The target is a bacterial putative pre-16S rRNA nuclease: MSILSIDFGERRIGLAVSDPFETMALPLPPLERTNRVEDARRIAQTARDRGIRELVMGLPLTLQGERGPAAQKTEAFAELLRAALPEGEIHFVDERMTTAQASKVLIAADLSRKRRKQVIDGMAAALILDTYLARRKRP

The starting design is a 72-residue minibinder: SAEERAYRRLVRELRRAETPEEAVRALERFARRFPGSELLKFNQRQGGEDDPFTLRELAVFAVNMRRLRRAQ

This is the structural model for those sequences.
Amino acid sequence: MSILSIDFGERRIGLAVSDPFETMALPLPPLERTNRVEDARRIAQTARDRGIRELVMGLPLTLQGERGPAAQKTEAFAELLRAALPEGEIHFVDERMTTAQASKVLIAADLSRKRRKQVIDGMAAALILDTYLARRKRP
Amino acid sequence: SAEERAYRRLVRELRRAETPEEAVRALERFARRFPGSELLKFNQRQGGEDDPFTLRELAVFAVNMRRLRRAQ
Repeated sequence: MSILSIDFGERRIGLAVSDPFETMALPLPPLERTNRVEDARRIAQTARDRGIRELVMGLPLTLQGERGPAAQKTEAFAELLRAALPEGEIHFVDERMTTAQASKVLIAADLSRKRRKQVIDGMAAALILDTYLARRKRP
Repeated sequence: SAEERAYRRLVRELRRAETPEEAVRALERFARRFPGSELLKFNQRQGGEDDPFTLRELAVFAVNMRRLRRAQ
């Protein structure tokens, strides 16, 4: 059963999905933001279309580990997402510095500059999901 | 099923791969055995105008994501 991760950003929403056995995280195309209610409905529909009931969001803490304005916006969006997908479970993962890490992975993958720009948000979501999967797989 | 068992072996091989080339070989073996497998297509052709990730790109992502995580 797949898991959907969401990286709620200022301009775009990064998305990634796990394989059906929840072992790998792979990026999806990002969602261009419109308004928060419609954005939450579109993500909920994506989850329903794939039979997904487990969602993971990055919680963008400050470098000091505190819940600043970005984290508060993310939590507010999660409430809209819960309303749009009541059957889904939402989990949070610490997201400090994820975009810089995603950029490093994409450069190492030898993608063109255009390709990297198109997938960077989905890759950030994939790193969030990869962290979540690793945390779940303890012996 | 045989395909599911082979996929789980693939995942273990990807988890152990130390280089992108090792990961590519594992992915290619699976793809040759199961060329129509939906298990390798779950993020391909799912929207946008962008090309799907190639098997090589997926392999490099898997290895580099693990290296980045281990460095932390």

The site spans two neighbouring surfaces. Binder helix 1 and loop residues L39 and F42 cover the target's strands and loop from V17 to L26. Binder helix 3 lies against target helices, setting F61 among the hydrophobic V105, L106, A109 and M123. All structures and outcomes here are computed predictions, untested by experiment. Each variant makes substitutions in the parent, the best binder design so far.

## Variant 1: Y7F, L14I

Binder Y7 hydrogen-bonds to target D19 and rests against D19 and F21, while binder L14 touches target M24. Predicted binding is essentially unchanged, so the parent stays. F7 keeps the packing without the hydrogen bond, and I14 only grazes M24, suggesting that neither the hydroxyl nor the leucine contact is essential here.

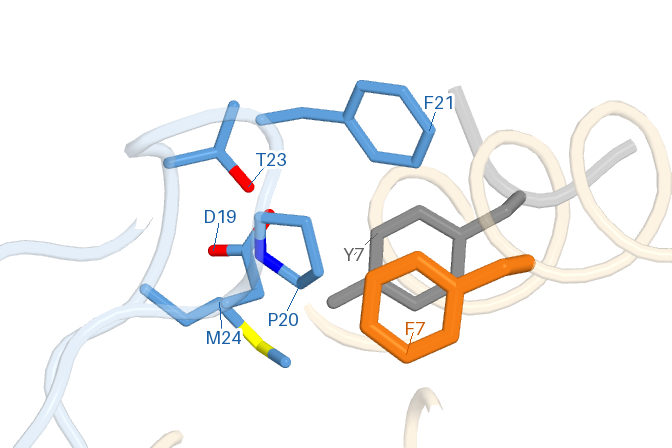
Y7F beside target D19, F21 and M24, with the old side chain gray, the new one orange and target residues blue. In every panel, a dashed line is a polar contact in that particular model; only those that persist from model to model count as bonds in the text.

## Variant 2: Y7F, L14M

The hydroxyl that bonds to target D19 is removed again, and methionine replaces the leucine against target M24. The prediction is level with the parent, which is retained. F7 still meets target D19 and F21, and M14 reaches M24, so similar hydrophobic groups seem to suffice.

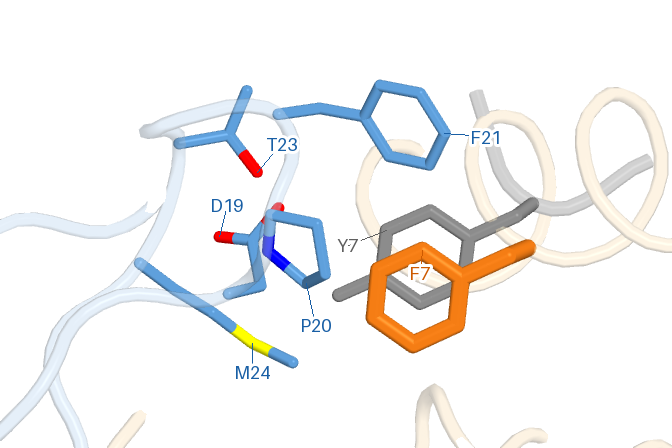
Y7F near target D19, P20 and F21.

## Variant 3: R15V, R69L

Binder R15 only brushes target T23, whereas R69 forms a salt bridge with target D130 and touches A134. The variant is predicted to bind worse. It cannot be placed reliably on the target, so its contacts are unknown. Leucine's inability to pair with aspartate is a plausible cause, though R15V may contribute.

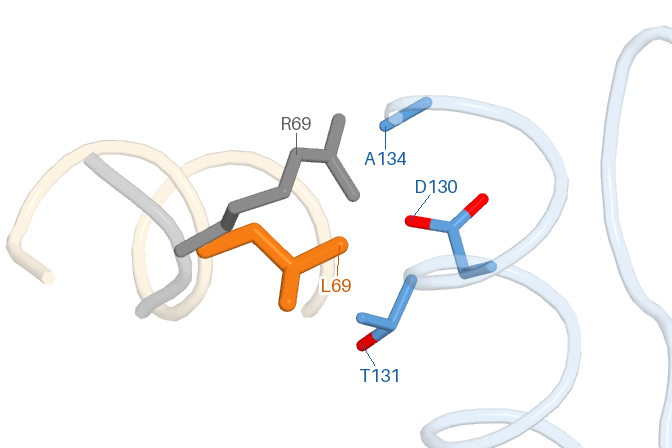
R69L with target D130, T131 and A134.

## Variant 4: P52L

P52, in a binder loop, makes a backbone hydrogen bond to target R115. Leucine gives a predicted gain, and this variant becomes the parent. L52 keeps the bond and also reaches target P29, while binder Q46 gains a hydrogen bond to target D49. The longer hydrophobic side chain may help, as may freeing the loop from proline's constraint.

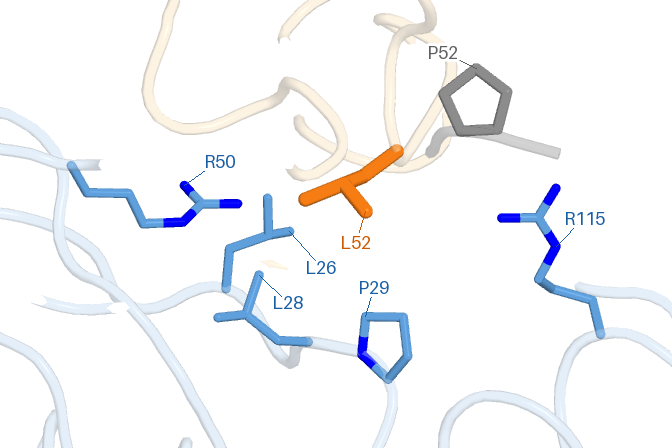
P52L among target L26, P29 and R115.

## Variant 5: E57D, N64Q

In helix 3, E57 touches target L111 and forms a salt bridge with R115; binder N64 touches target A108. The result is a predicted loss. D57 keeps the bridge but leaves L111, and Q64 meets target V105 and A109. The binder shifts and loses hydrogen bonds to target D49 and R50, perhaps because the shorter acid must move closer to its partner. Neither substitution is isolated here.

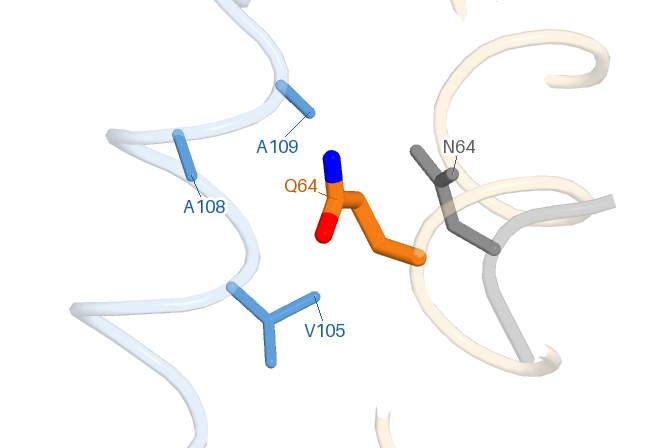
N64Q beside target V105, A108 and A109.

## Variant 6: Q72K

The binder's last residue, Q72, lies against target M97. With lysine there, predicted binding worsens. K72 finds no lasting contact, suggesting that a charged tip suits this methionine less well than a neutral amide does.

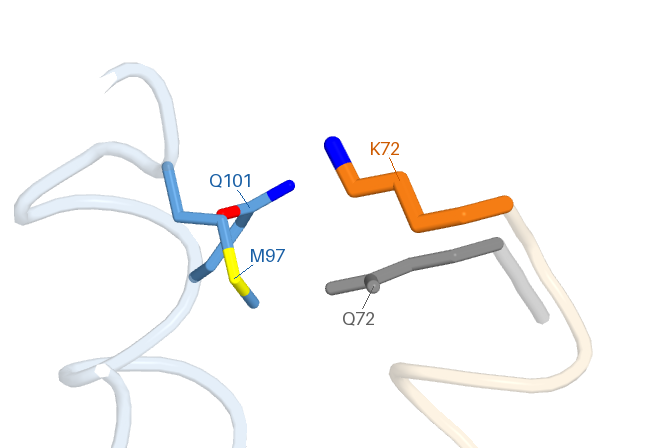
Q72K with target M97 and Q101.

## Variant 7: Y7F, Q72N

This pair alters Y7, which bonds to target D19, and shortens the residue touching target M97. It is predicted to bind worse than the parent. F7 retains its packing, but N72 leaves M97 and scarcely reaches target Q101. Since Y7F is tolerated in variants 1 and 2, Q72N is the likelier cause.

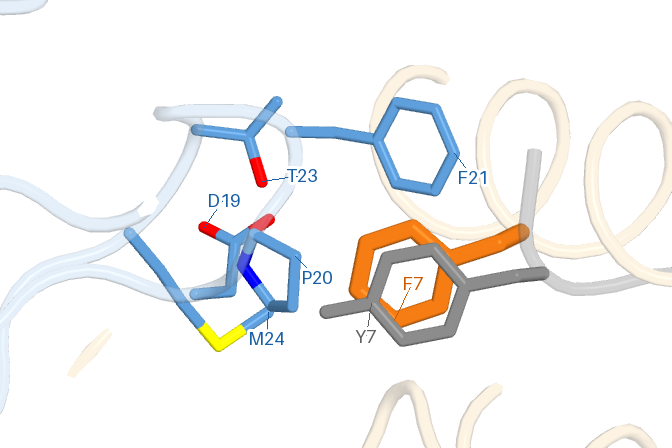
Y7F against the target loop containing D19 and F21.

## Variant 8: L52Y

Binder L52 touches target P29 and bonds through its backbone to R115. Tyrosine brings a predicted loss. Y52 keeps both contacts, reaches target V119 and hydrogen-bonds to the backbone of Q118. However, binder F42, Q44 and Q46 lose their hydrogen bonds to target R50 and D49. Fitting the larger ring may disturb the rest of the loop.

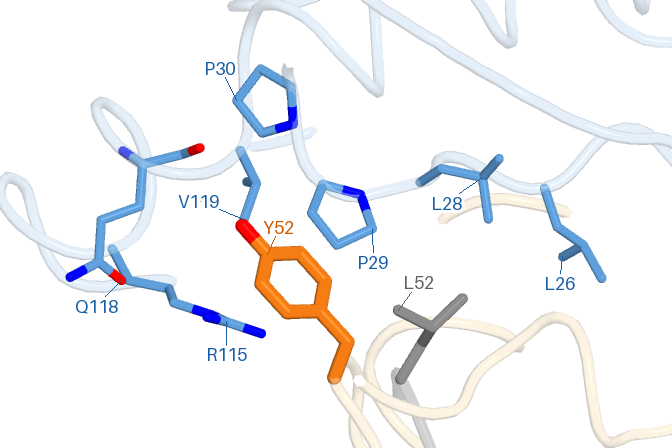
L52Y among target P29, R115, Q118 and V119.

## Variant 9: D51H, N64Q

Binder D51 has no stable partner on the target, and N64 touches target A108. Together the substitutions yield a large predicted gain, making this the new parent. H51 also lacks a steady contact, while Q64 spans target V105 and A108, and binder L14 and L27 now meet target M24.

Glutamine's extra reach may improve packing, and removing a negative charge at 51 may help the loop. Neither can take sole credit: N64Q also appears in the predicted loss of variant 5, and direct contacts reveal no role for H51.

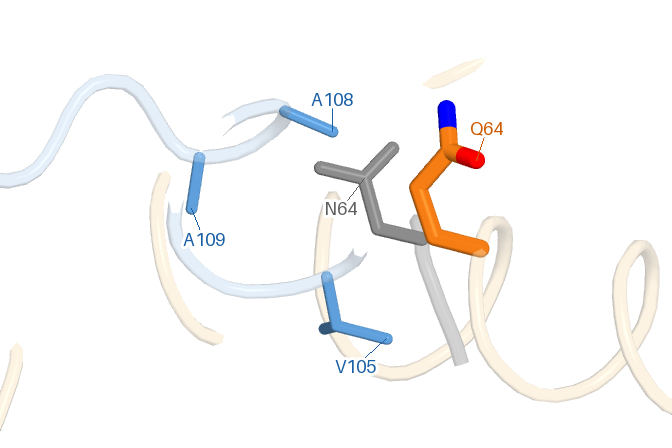
N64Q facing target V105, A108 and A109.

## Variant 10: E57D

This substitution removes one methylene from the glutamate that touches target L111 and pairs with R115. The predicted loss is large. D57 hardly reaches either residue. Because the charge is unchanged, side-chain length is the likely explanation.

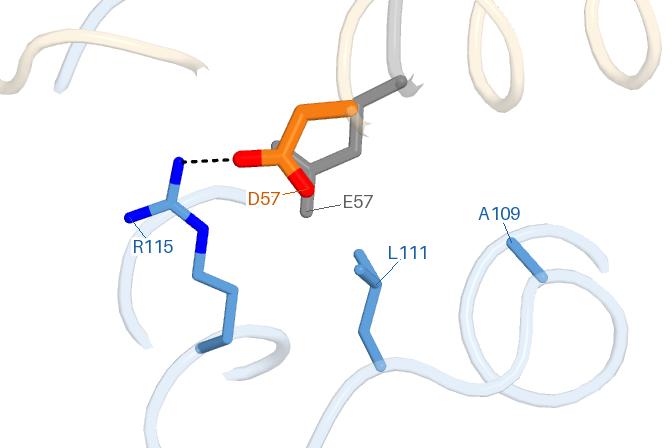
E57D with target A109, L111 and R115.

## Variant 11: K41M, F61P

Binder K41 grazes target R50, while F61 nestles among target P27, V105, L106, A109 and M123. The variant is predicted to bind far worse, and no dependable bound arrangement emerges. Proline removes the aromatic ring and lacks the backbone NH that a helix needs. F61P is therefore the probable cause, although it is not tested alone.

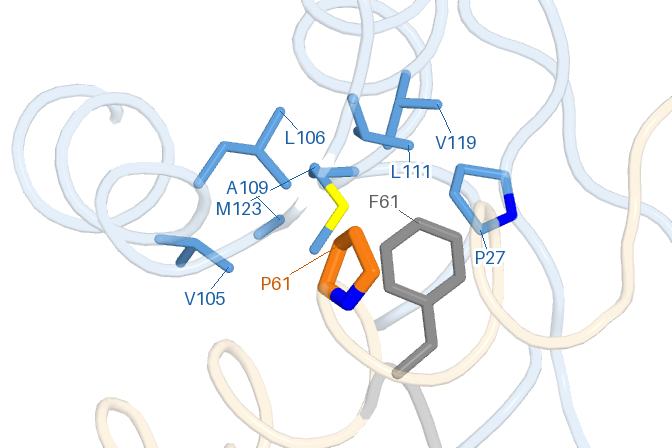
F61P amid target P27, V105, L106, A109 and M123.

## Variant 12: F53Y, E57D

Binder F53 lies against target L26, P27 and V119, and E57 engages target L111 and R115. A large predicted loss follows. The binder shifts, with Y53 leaving L26 and hydrogen-bonding to the backbone of target L28; D57 keeps only the salt bridge. E57D could account for the loss by itself, so tyrosine's effect is unclear.

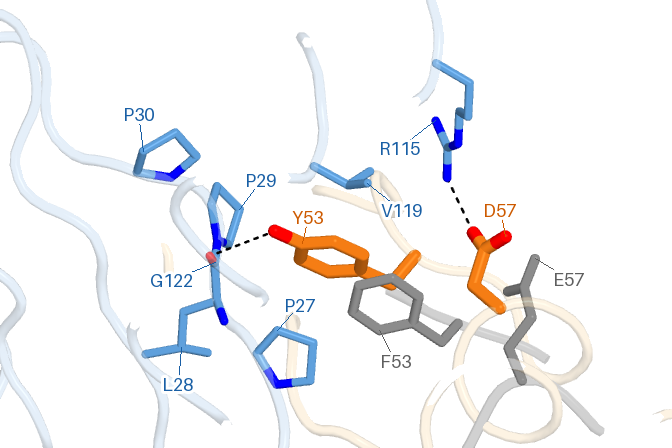
F53Y and E57D with target P27, L28, R115 and V119.

## Variant 13: R56Q, E57D

R56, which has no consistent target contact, changes along with E57, the partner of target L111 and R115. Predicted binding falls sharply. Q56 merely skims target D110 and L111. D57 holds R115, but the binder moves and its Y7 loses the bond to target D19. Keeping the salt bridge apparently does not make up for the shorter side chain.

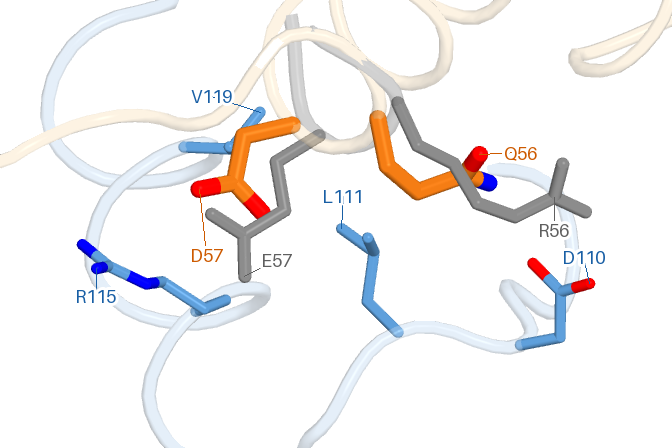
E57D and R56Q near target D110, L111 and R115, with the old binder overlaid on the new pose.

## Variant 14: F53I, E57D

Isoleucine replaces the ring against target L26, P27 and V119, and the acid facing target L111 and R115 is shortened. This too is predicted to bind far worse. In the shifted complex, I53 misses L26 and D57 misses L111. Reduced hydrophobic contact may be responsible, but the share due to F53I cannot be separated.

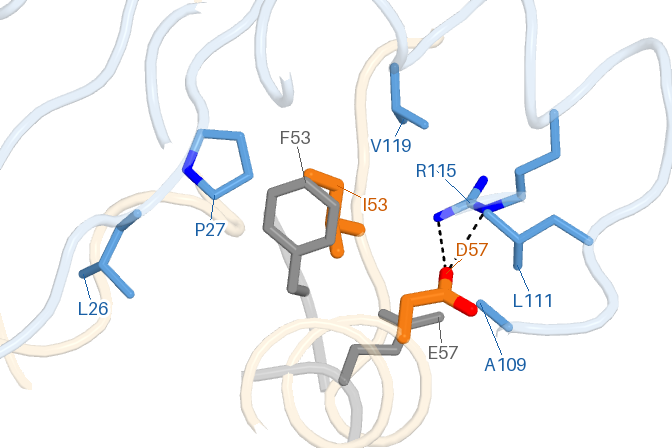
F53I and E57D with target L26, P27, L111 and R115.

## Variant 15: N43L, L68H

Binder N43 touches target L26, and L68 touches target Q101. The pair produces a large predicted loss. Both new residues keep those partners, so local contacts explain little. Binder F42 does lose its contact with target M24 and its backbone bond to R50, which may signal a disturbed loop.

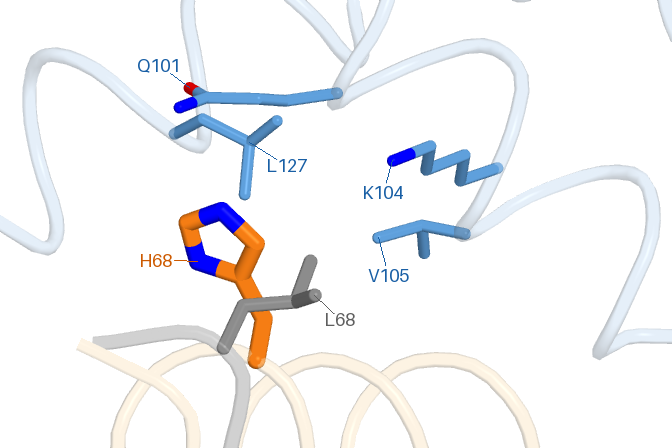
L68H near target Q101, K104, V105 and L127.

## Variant 16: L39E, N43Q

Binder L39 covers target P20 and F21, while N43 sits against target L26. Binding is predicted to be much worse, and the binder's placement is too uncertain to assign contacts. Putting a charge against two nonpolar rings is probably costly, but both variants that alter N43 fare poorly, so that position may matter too.

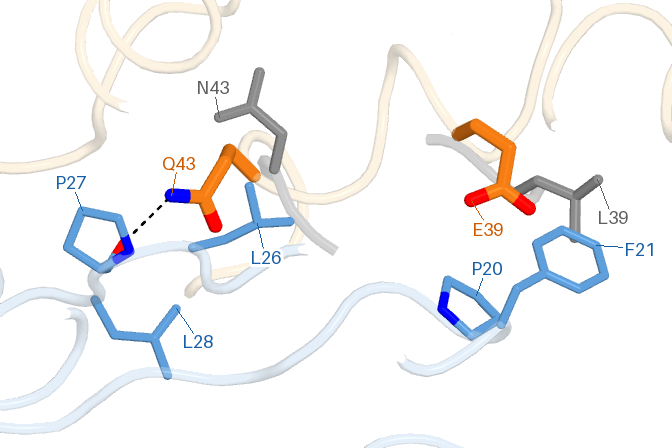
L39E and N43Q with target P20, F21 and L26.

## The final design and its lessons

The best design is variant 9, which carries D51H, P52L and N64Q and is predicted to bind far better than the start: SAEERAYRRLVRELRRAETPEEAVRALERFARRFPGSELLKFNQRQGGEDHLFTLRELAVFAVQMRRLRRAQ

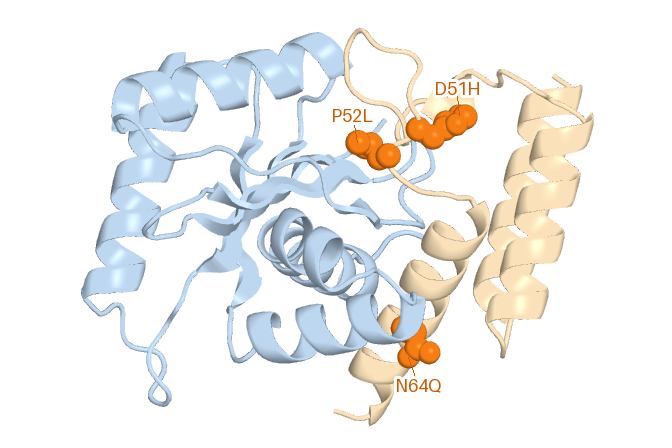
The final complex, with the target pale blue, the binder pale orange and the substituted side chains as orange spheres.

The predictions favor hydrophobic coverage of both target surfaces. Binder L39, F42 and F53 cover the stretch around target F21, L26 and P27, while aromatic F61 fills the patch around target V105 and M123. Long charged side chains flank it: binder E57 pairs with target R115 while touching L111, and binder R69 pairs with target D130.

On the binder, the predictions also favor leucine over proline or tyrosine at 52, H51 together with Q64, and glutamine at 72. Positions 7 and 14 appear tolerant of conservative changes. The clearest thing to avoid is shortening E57. Paired substitutions also caution, less directly, against proline at 61, a charge at 39, losing the charge at 69 and replacing N43.